User: An exposed phenylalanine, set among glycines in a loop, marks this site on a bacterial DUF1905 domain-containing protein. How do substitutions in a 90-residue minibinder change its fit there?

Target: MTFTFDARLWRWREGSWFFVTLPHDVSDEIDDATAGMTGGFGAVKVAVRVGATEWSTSIFPSKEEKSFVLPVKKAVRSAEDLHEGSTTTFQLTLV

Starting binder: DEPIDVYVVEDEDEETRQALAFIAYKGKKWVFNLGLKDGKRYAKVYPGPSLGPNSPEAEAKAKERLISGDPNMSVEEEVAIAVAIAKELA

This is the structural model for those sequences.
Amino acid sequence: MTFTFDARLWRWREGSWFFVTLPHDVSDEIDDATAGMTGGFGAVKVAVRVGATEWSTSIFPSKEEKSFVLPVKKAVRSAEDLHEGSTTTFQLTLV
Amino acid sequence: DEPIDVYVVEDEDEETRQALAFIAYKGKKWVFNLGLKDGKRYAKVYPGPSLGPNSPEAEAKAKERLISGDPNMSVEEEVAIAVAIAKELA
Repeated sequence: MTFTFDARLWRWREGSWFFVTLPHDVSDEIDDATAGMTGGFGAVKVAVRVGATEWSTSIFPSKEEKSFVLPVKKAVRSAEDLHEGSTTTFQLTLV
Repeated sequence: DEPIDVYVVEDEDEETRQALAFIAYKGKKWVFNLGLKDGKRYAKVYPGPSLGPNSPEAEAKAKERLISGDPNMSVEEEVAIAVAIAKELA
């Protein structure tokens, strides 16, 4: 099950971590697809593609964003020239 | 004997050697930002899950914890200490 969406990169805490927030409709579909199958934190394992770069990570529920958030590590940001405020297309596959 | 959920996201930057540990235990959740500060391994412990671009409330509740005076402690060892802290906080 693969989702395609555009999202804007935002910075969490000084100098360290970057995330995107999944669109609410995508997040709702993932909630439905993973109901009863997640651990106590509610994290969901995913494979992600941006441009030519693929990696595996988890997405995490965020009360503040009312959606899942996806961490975007430095190696990906460097490979795809992503910075705070960059908007790009993500392909996300449930694993 | 209660289950604990731990998810770790590592930053592969060898110079900083950062990690996030997402921990759920006894119905409570934390995010541990693990990193190097002044030559020592520290955690900034956030009651979670409050992950957003503008989280002053979460920042105000966050607490710093010394993990180790050894700057070369592995992320695996740091996470084990973070788990122990979460169990103490629960």

Expert: The binder lays its strands against that phenylalanine, the target's F41, and neighbouring aromatics including W12, W17, F19 and F60. All structures and binding outcomes here are computed, not measured.

User: Binder I23 only grazes target F41, while the binder's loop residue L51 touches target W12 and V69 and makes a backbone hydrogen bond to S62. Would I23D/L51N disrupt binding?

Expert: Yes, predicted binding is severely disrupted, and no reliable pose emerges. Both substitutions make a hydrophobic residue polar, which may cost packing, but their effects can't be separated.

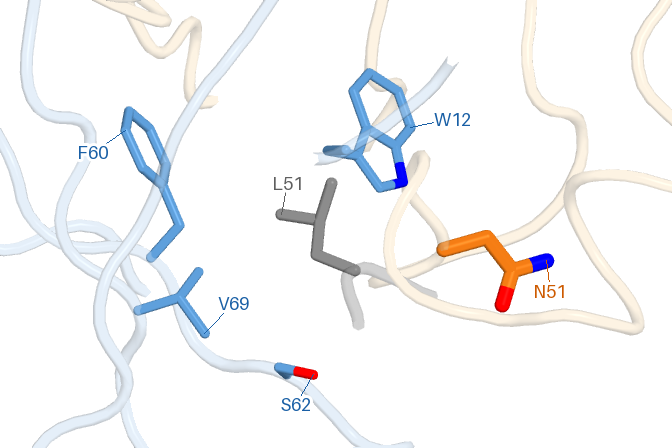
L51N, with the variant overlaid on the earlier pose, near target W12, F60, S62 and V69 (old side chain gray, new orange, target blue). The close-ups each come from a single predicted structure, whose polar contacts are dashed; a bond that most other predictions lack is treated as absent in the text.

User: On the binder's second strand, L20 meets target W12, W17 and F19, and F22 meets F41 and F60. Statement: L20F/F22Y would impair recognition. True?

Expert: True, predicted recognition is impaired. Both keep their partners, and F20 also reaches target F60 and P71, but binder D5 loses its hydrogen bond to target G40. The added bulk may shift the sheet.

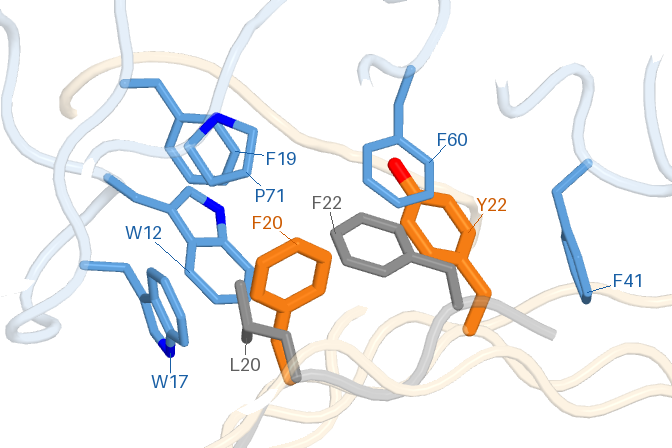
L20F/F22Y among target W12, W17, F19, F41, F60 and P71.

User: P53, in a binder loop, rests against target W10. Is binding gained or reduced with P53E?

Expert: Neither; the prediction is about unchanged, so the starting binder stays. E53 keeps W10 and adds a salt bridge to target R8 and a backbone hydrogen bond to E65. Exposed polar contacts may gain little because water competes for them.

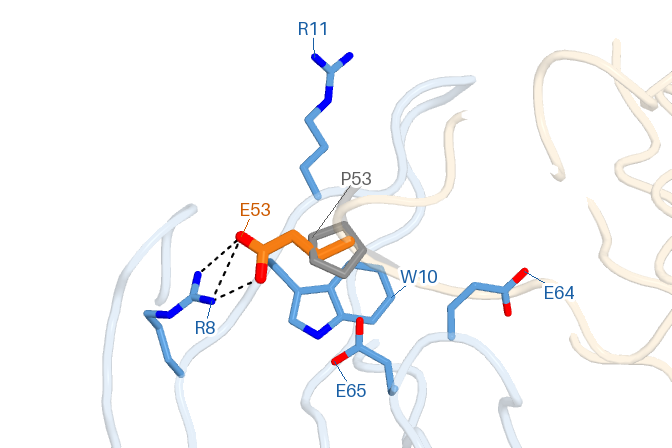
P53E near target R8, W10 and E65.

User: Y7, on the binder's first strand, touches target F41, A43 and F60. Evaluate Y7D against the running best.

Expert: It probably outperforms it, and becomes the running best. D7 gives up F41 but keeps A43 and F60, while binder D11 gains contacts with target K73 and K74. A small acid may suit the nearby target K45 and let the strand settle.

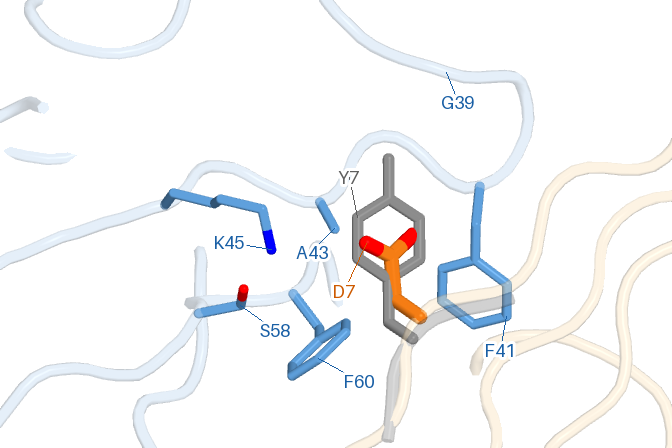
Y7D near target F41, A43, K45 and F60.

User: Back to binder I23, which just brushes target F41. Does I23W compromise binding?

Expert: Yes, drastically in the prediction, with no dependable pose. Strand side chains alternate faces, so I23 probably points into the binder's core. A charge or a bulky ring could upset the fold there, which would fit both variants at this position.

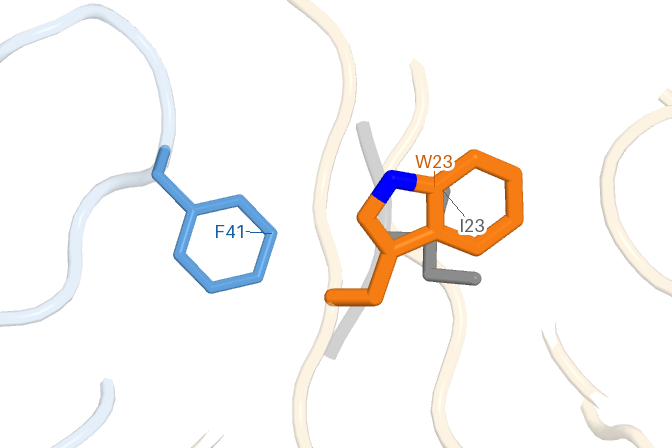
I23W beside target F41.

User: Binder D11, on the first strand, contacts target W17 and K73 and hydrogen-bonds to the K74 backbone. Claim: D11G and the running best bind about equally. True or false?

Expert: False; the variant is predicted to bind worse. Glycine keeps only a faint touch on W17. Removing the acid probably costs an anchor beside the target's lysines, and may loosen the strand.

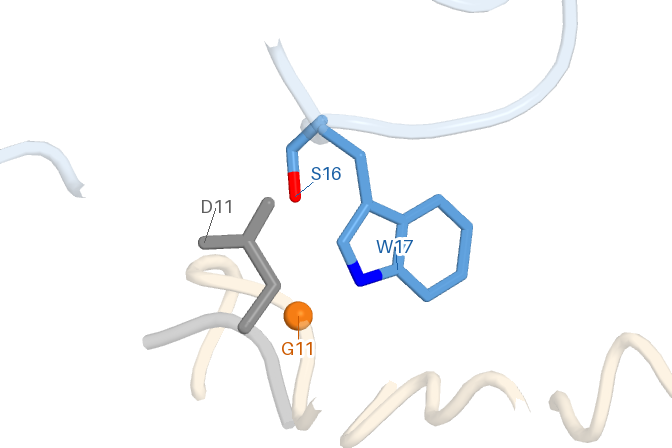
D11G, with the old binder overlaid on the new pose, near target S16 and W17.

User: The binder's loop residue N54 hardly reaches target E64. Would N54H disrupt binding?

Expert: No, predicted binding looks undisturbed, and the running best stands. H54 hydrogen-bonds to E64 through its backbone, which suggests the side chain matters little.

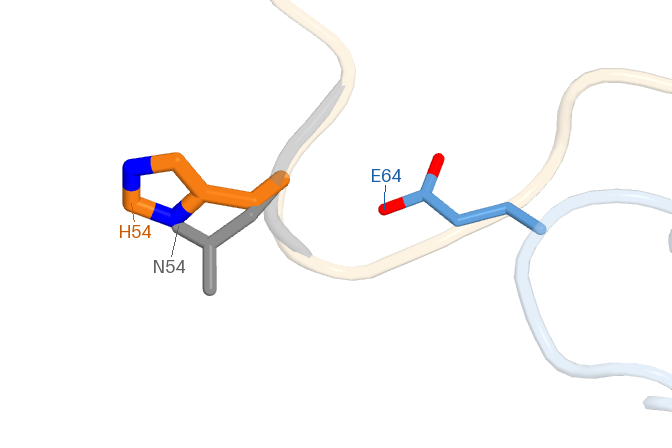
N54H beside target E64.

User: K29, on the binder's third strand, lies against target F41. Statement: K29V would impair recognition. True?

Expert: True, according to the prediction. Valine still touches F41, but binder V31 loses that contact and binder D5 loses its hydrogen bond to the F41 backbone. Lysine's long hydrocarbon stem may hold this target loop in place better.

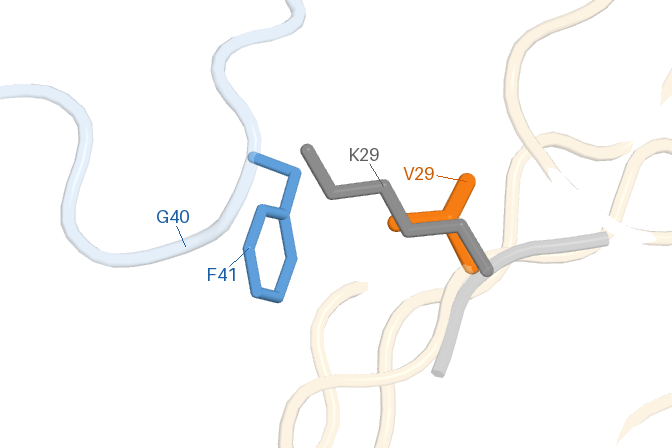
K29V beside target G40 and F41.

User: Binder L20 sits among target W12, W17 and F19, and binder F22 against F41 and F60. Is binding gained or reduced with L20A/F22W?

Expert: Reduced, as modelled. A20 retains only W17, while the binder's W22 extends to target F19. The larger ring apparently doesn't make up for the missing leucine, though either substitution could be responsible.

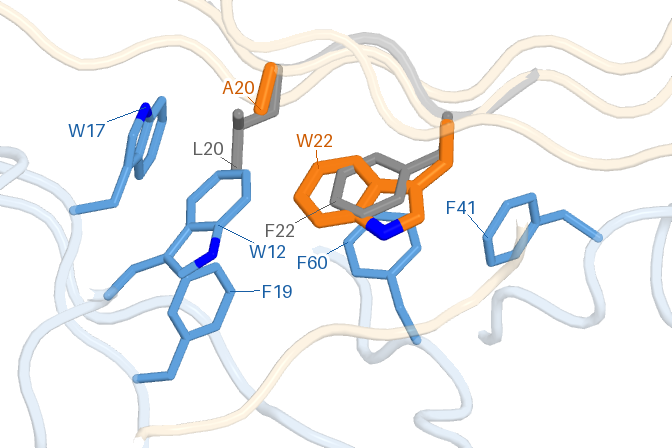
L20A/F22W among target W12, W17, F19, F41 and F60.

User: On the binder's strands, D5 touches target G39 and G40 and hydrogen-bonds to the backbone of G40 and F41, while A24 sits against G40 and F41. Evaluate D5E/A24S.

Expert: It probably underperforms the running best. E5 keeps G39 and the bond to G40 but loses the bond to F41; S24 keeps alanine's partners. The longer acid may fit the loop poorly, or the hydroxyl may be unwelcome beside the ring.

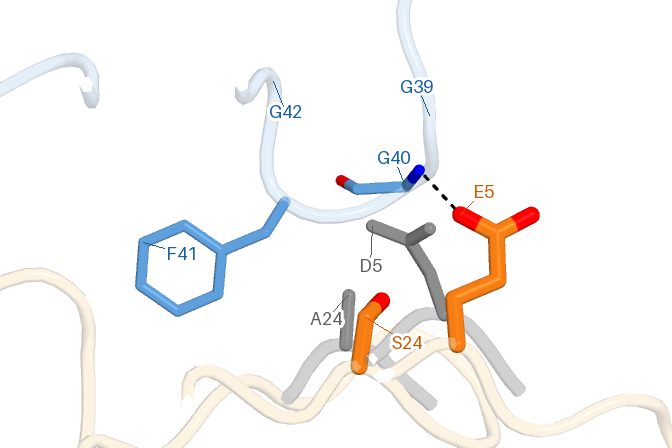
D5E/A24S along target G39, G40, F41 and G42.

User: K44, on the binder's fourth strand, has no lasting target contact. Does K44H compromise binding?

Expert: No, it is predicted to match the running best, which stays. Histidine finds no steady partner either, so the position seems peripheral.

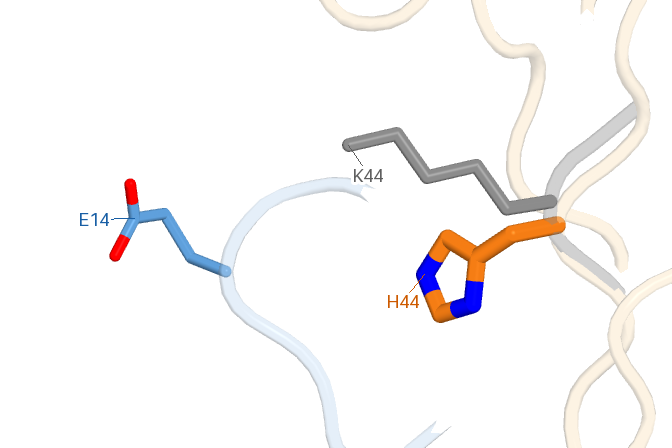
K44H, with target E14 shown.

User: In the binder's loops, P3 makes no steady target contact and P53 leans on target W10. Claim: P3S/P53E and the running best bind about equally. True or false?

Expert: False; the variant is predicted to bind better and becomes the running best. S3 stays off the target. E53 again pairs with target R8 and bonds to E65, and binder L51 now reaches target W10. P53E alone was neutral before Y7D, so the gain could come from S3, the changed background or the combination.

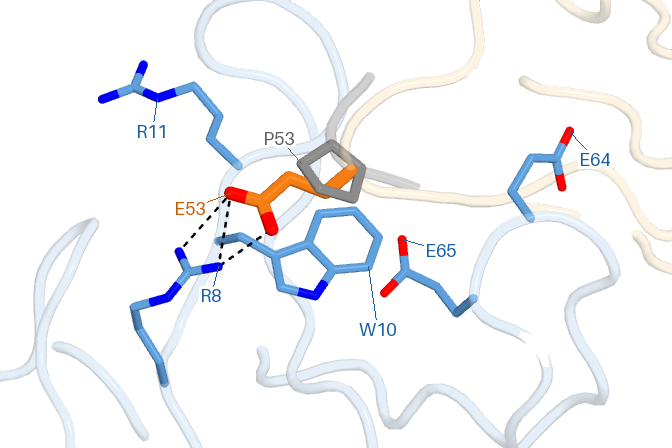
P53E near target R8, W10, E64 and E65.

User: On the binder's second strand, Q18 touches target W17 and hydrogen-bonds to the S16 backbone, and A24 meets G40 and F41. Would Q18G/A24I disrupt binding?

Expert: Yes, predicted binding falls sharply. G18 loses the hydrogen bond and nearly all contact with W17. I24 keeps its partners, but binder D5 loses its bond to target F41. A loosened strand and a crowded glycine loop are both plausible causes.

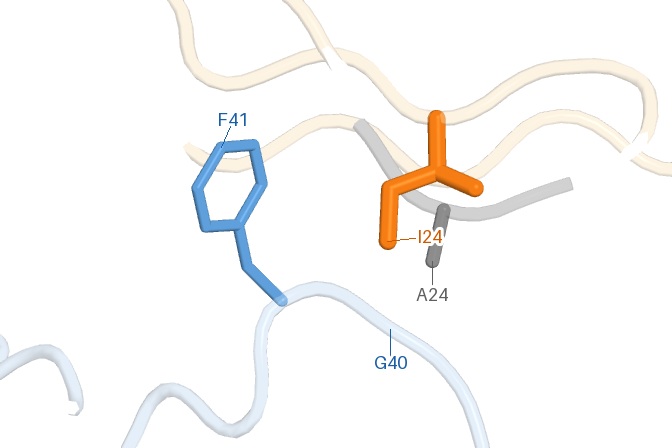
A24I against target G40 and F41.

User: Binder L51 now nestles against target W10, W12 and F19, with backbone hydrogen bonds to S62 and E64. Statement: L51H would impair recognition. True?

Expert: True, the prediction worsens. Histidine touches target W12, F41 and S62 but loses W10, F19 and the bond to E64. A flat, polar ring probably fills this aromatic pocket less well.

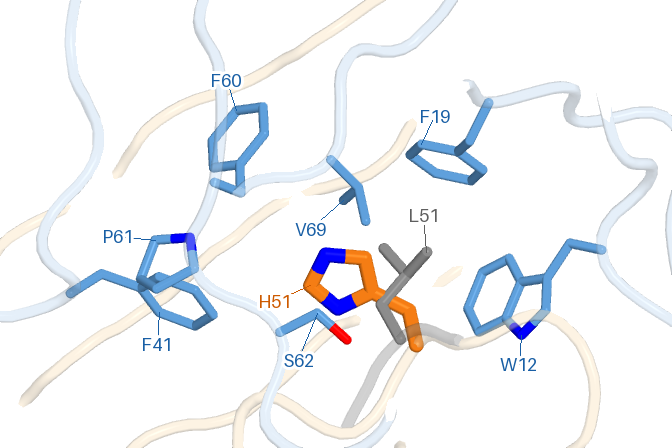
L51H near target W12, F19, F41 and S62.

User: Take the same leucine, against target W10, W12 and F19. Is binding gained or reduced with L51I?

Expert: Gained, in the prediction, and I51 joins the running best. It keeps those aromatics and the bond to target S62, though not the one to E64. The contacts don't explain the gain; branching nearer the backbone may steady the loop.

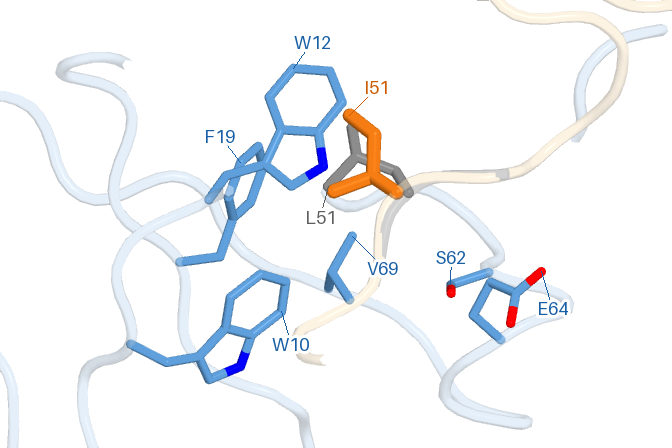
L51I near target W10, W12, F19 and S62.

User: Binder L20 is still surrounded by target W12, W17 and F19. Evaluate L20R.

Expert: It is expected to underperform the running best by a wide margin. Arginine reaches the same rings, but binder I51 loses target W10. Although arginine can stack on aromatics, burying its charge here is probably costly.

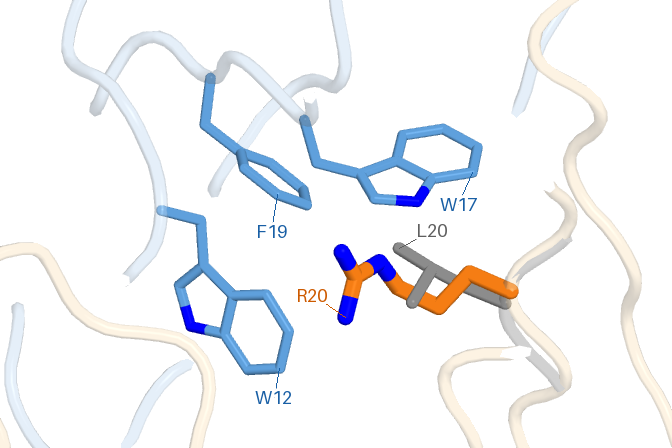
L20R among target W12, W17 and F19.

User: Binder F22 touches target F41 and F60. Binder E53 pairs with target R8, touches W10 and makes a backbone bond to E65, whose like charge is close. Does F22Y/E53F compromise binding?

Expert: Yes, heavily, as modelled. Y22 keeps its partners. F53 loses the salt bridge and spreads over target W10, F19, S62, E64 and V69, while binder I51 loses W10 and binder P49 loses its backbone bond to target K63. The new ring may displace the loop, but the tyrosine could also contribute.

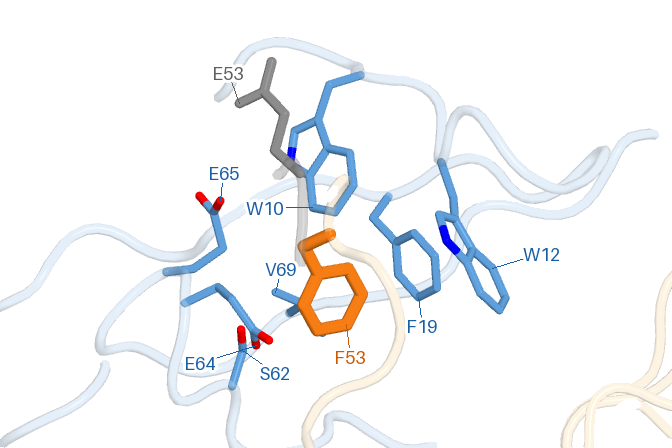
E53F, with the old binder overlaid on the new pose, near target W10, F19, S62, E64 and V69.

User: Again binder F22, against target F41 and F60. Claim: F22I and the running best bind about equally. True or false?

Expert: False; the variant is predicted to bind far worse. Isoleucine keeps F60 but loses F41, and binder D5 loses much of its hold on the target's glycine loop. Phenylalanine seems to have the reach and shape to bridge both rings.

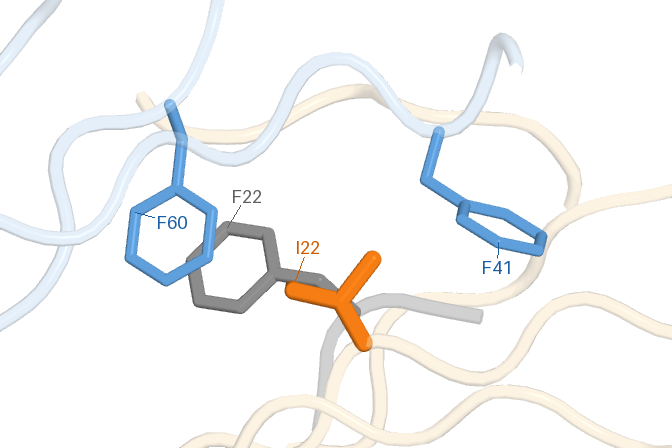
F22I beside target F41 and F60.

User: Which design is best overall?

Expert: The one carrying P3S/Y7D/L51I/P53E. Its predicted binding is far better than the starting binder's, with a confidently modelled interface in which binder D7 forms a salt bridge to target K45.

Final binder: DESIDVDVVEDEDEETRQALAFIAYKGKKWVFNLGLKDGKRYAKVYPGPSIGENSPEAEAKAKERLISGDPNMSVEEEVAIAVAIAKELA

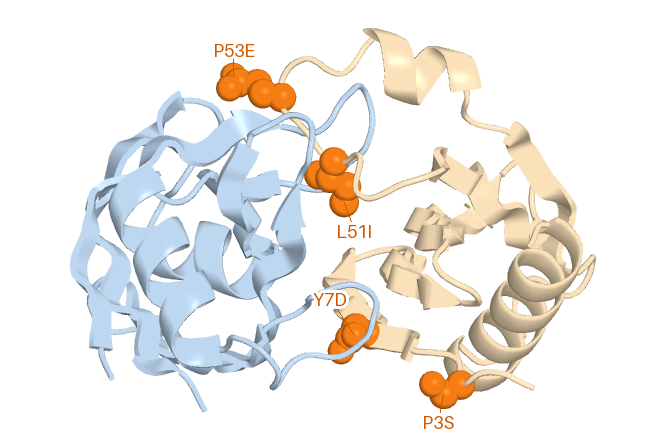
The final complex, with the target pale blue, the binder pale orange and side chains differing from the start as orange spheres.

User: What does this target want from a binder?

Expert: The predictions favor well-fitted hydrophobic side chains on its aromatic patch: binder F22 across target F41 and F60, L20 among W12, W17 and F19, and I51 against W10, W12 and F19.

Around that patch, they favor binder D7 near target K45 and D11 near K73, K74 and R77, with K29's long side chain beside F41. The binder's D5, Q18, A24 and E53 look worth keeping, though that rests on combined substitutions. Its positions 44 and 54 tolerate histidine.

They disfavor a charge at binder position 20, a polar residue at 51, losing the ring at 22 and disturbing I23, which probably supports the fold. Larger aromatics that reach more of the target do not, in these variants, bring better predicted binding.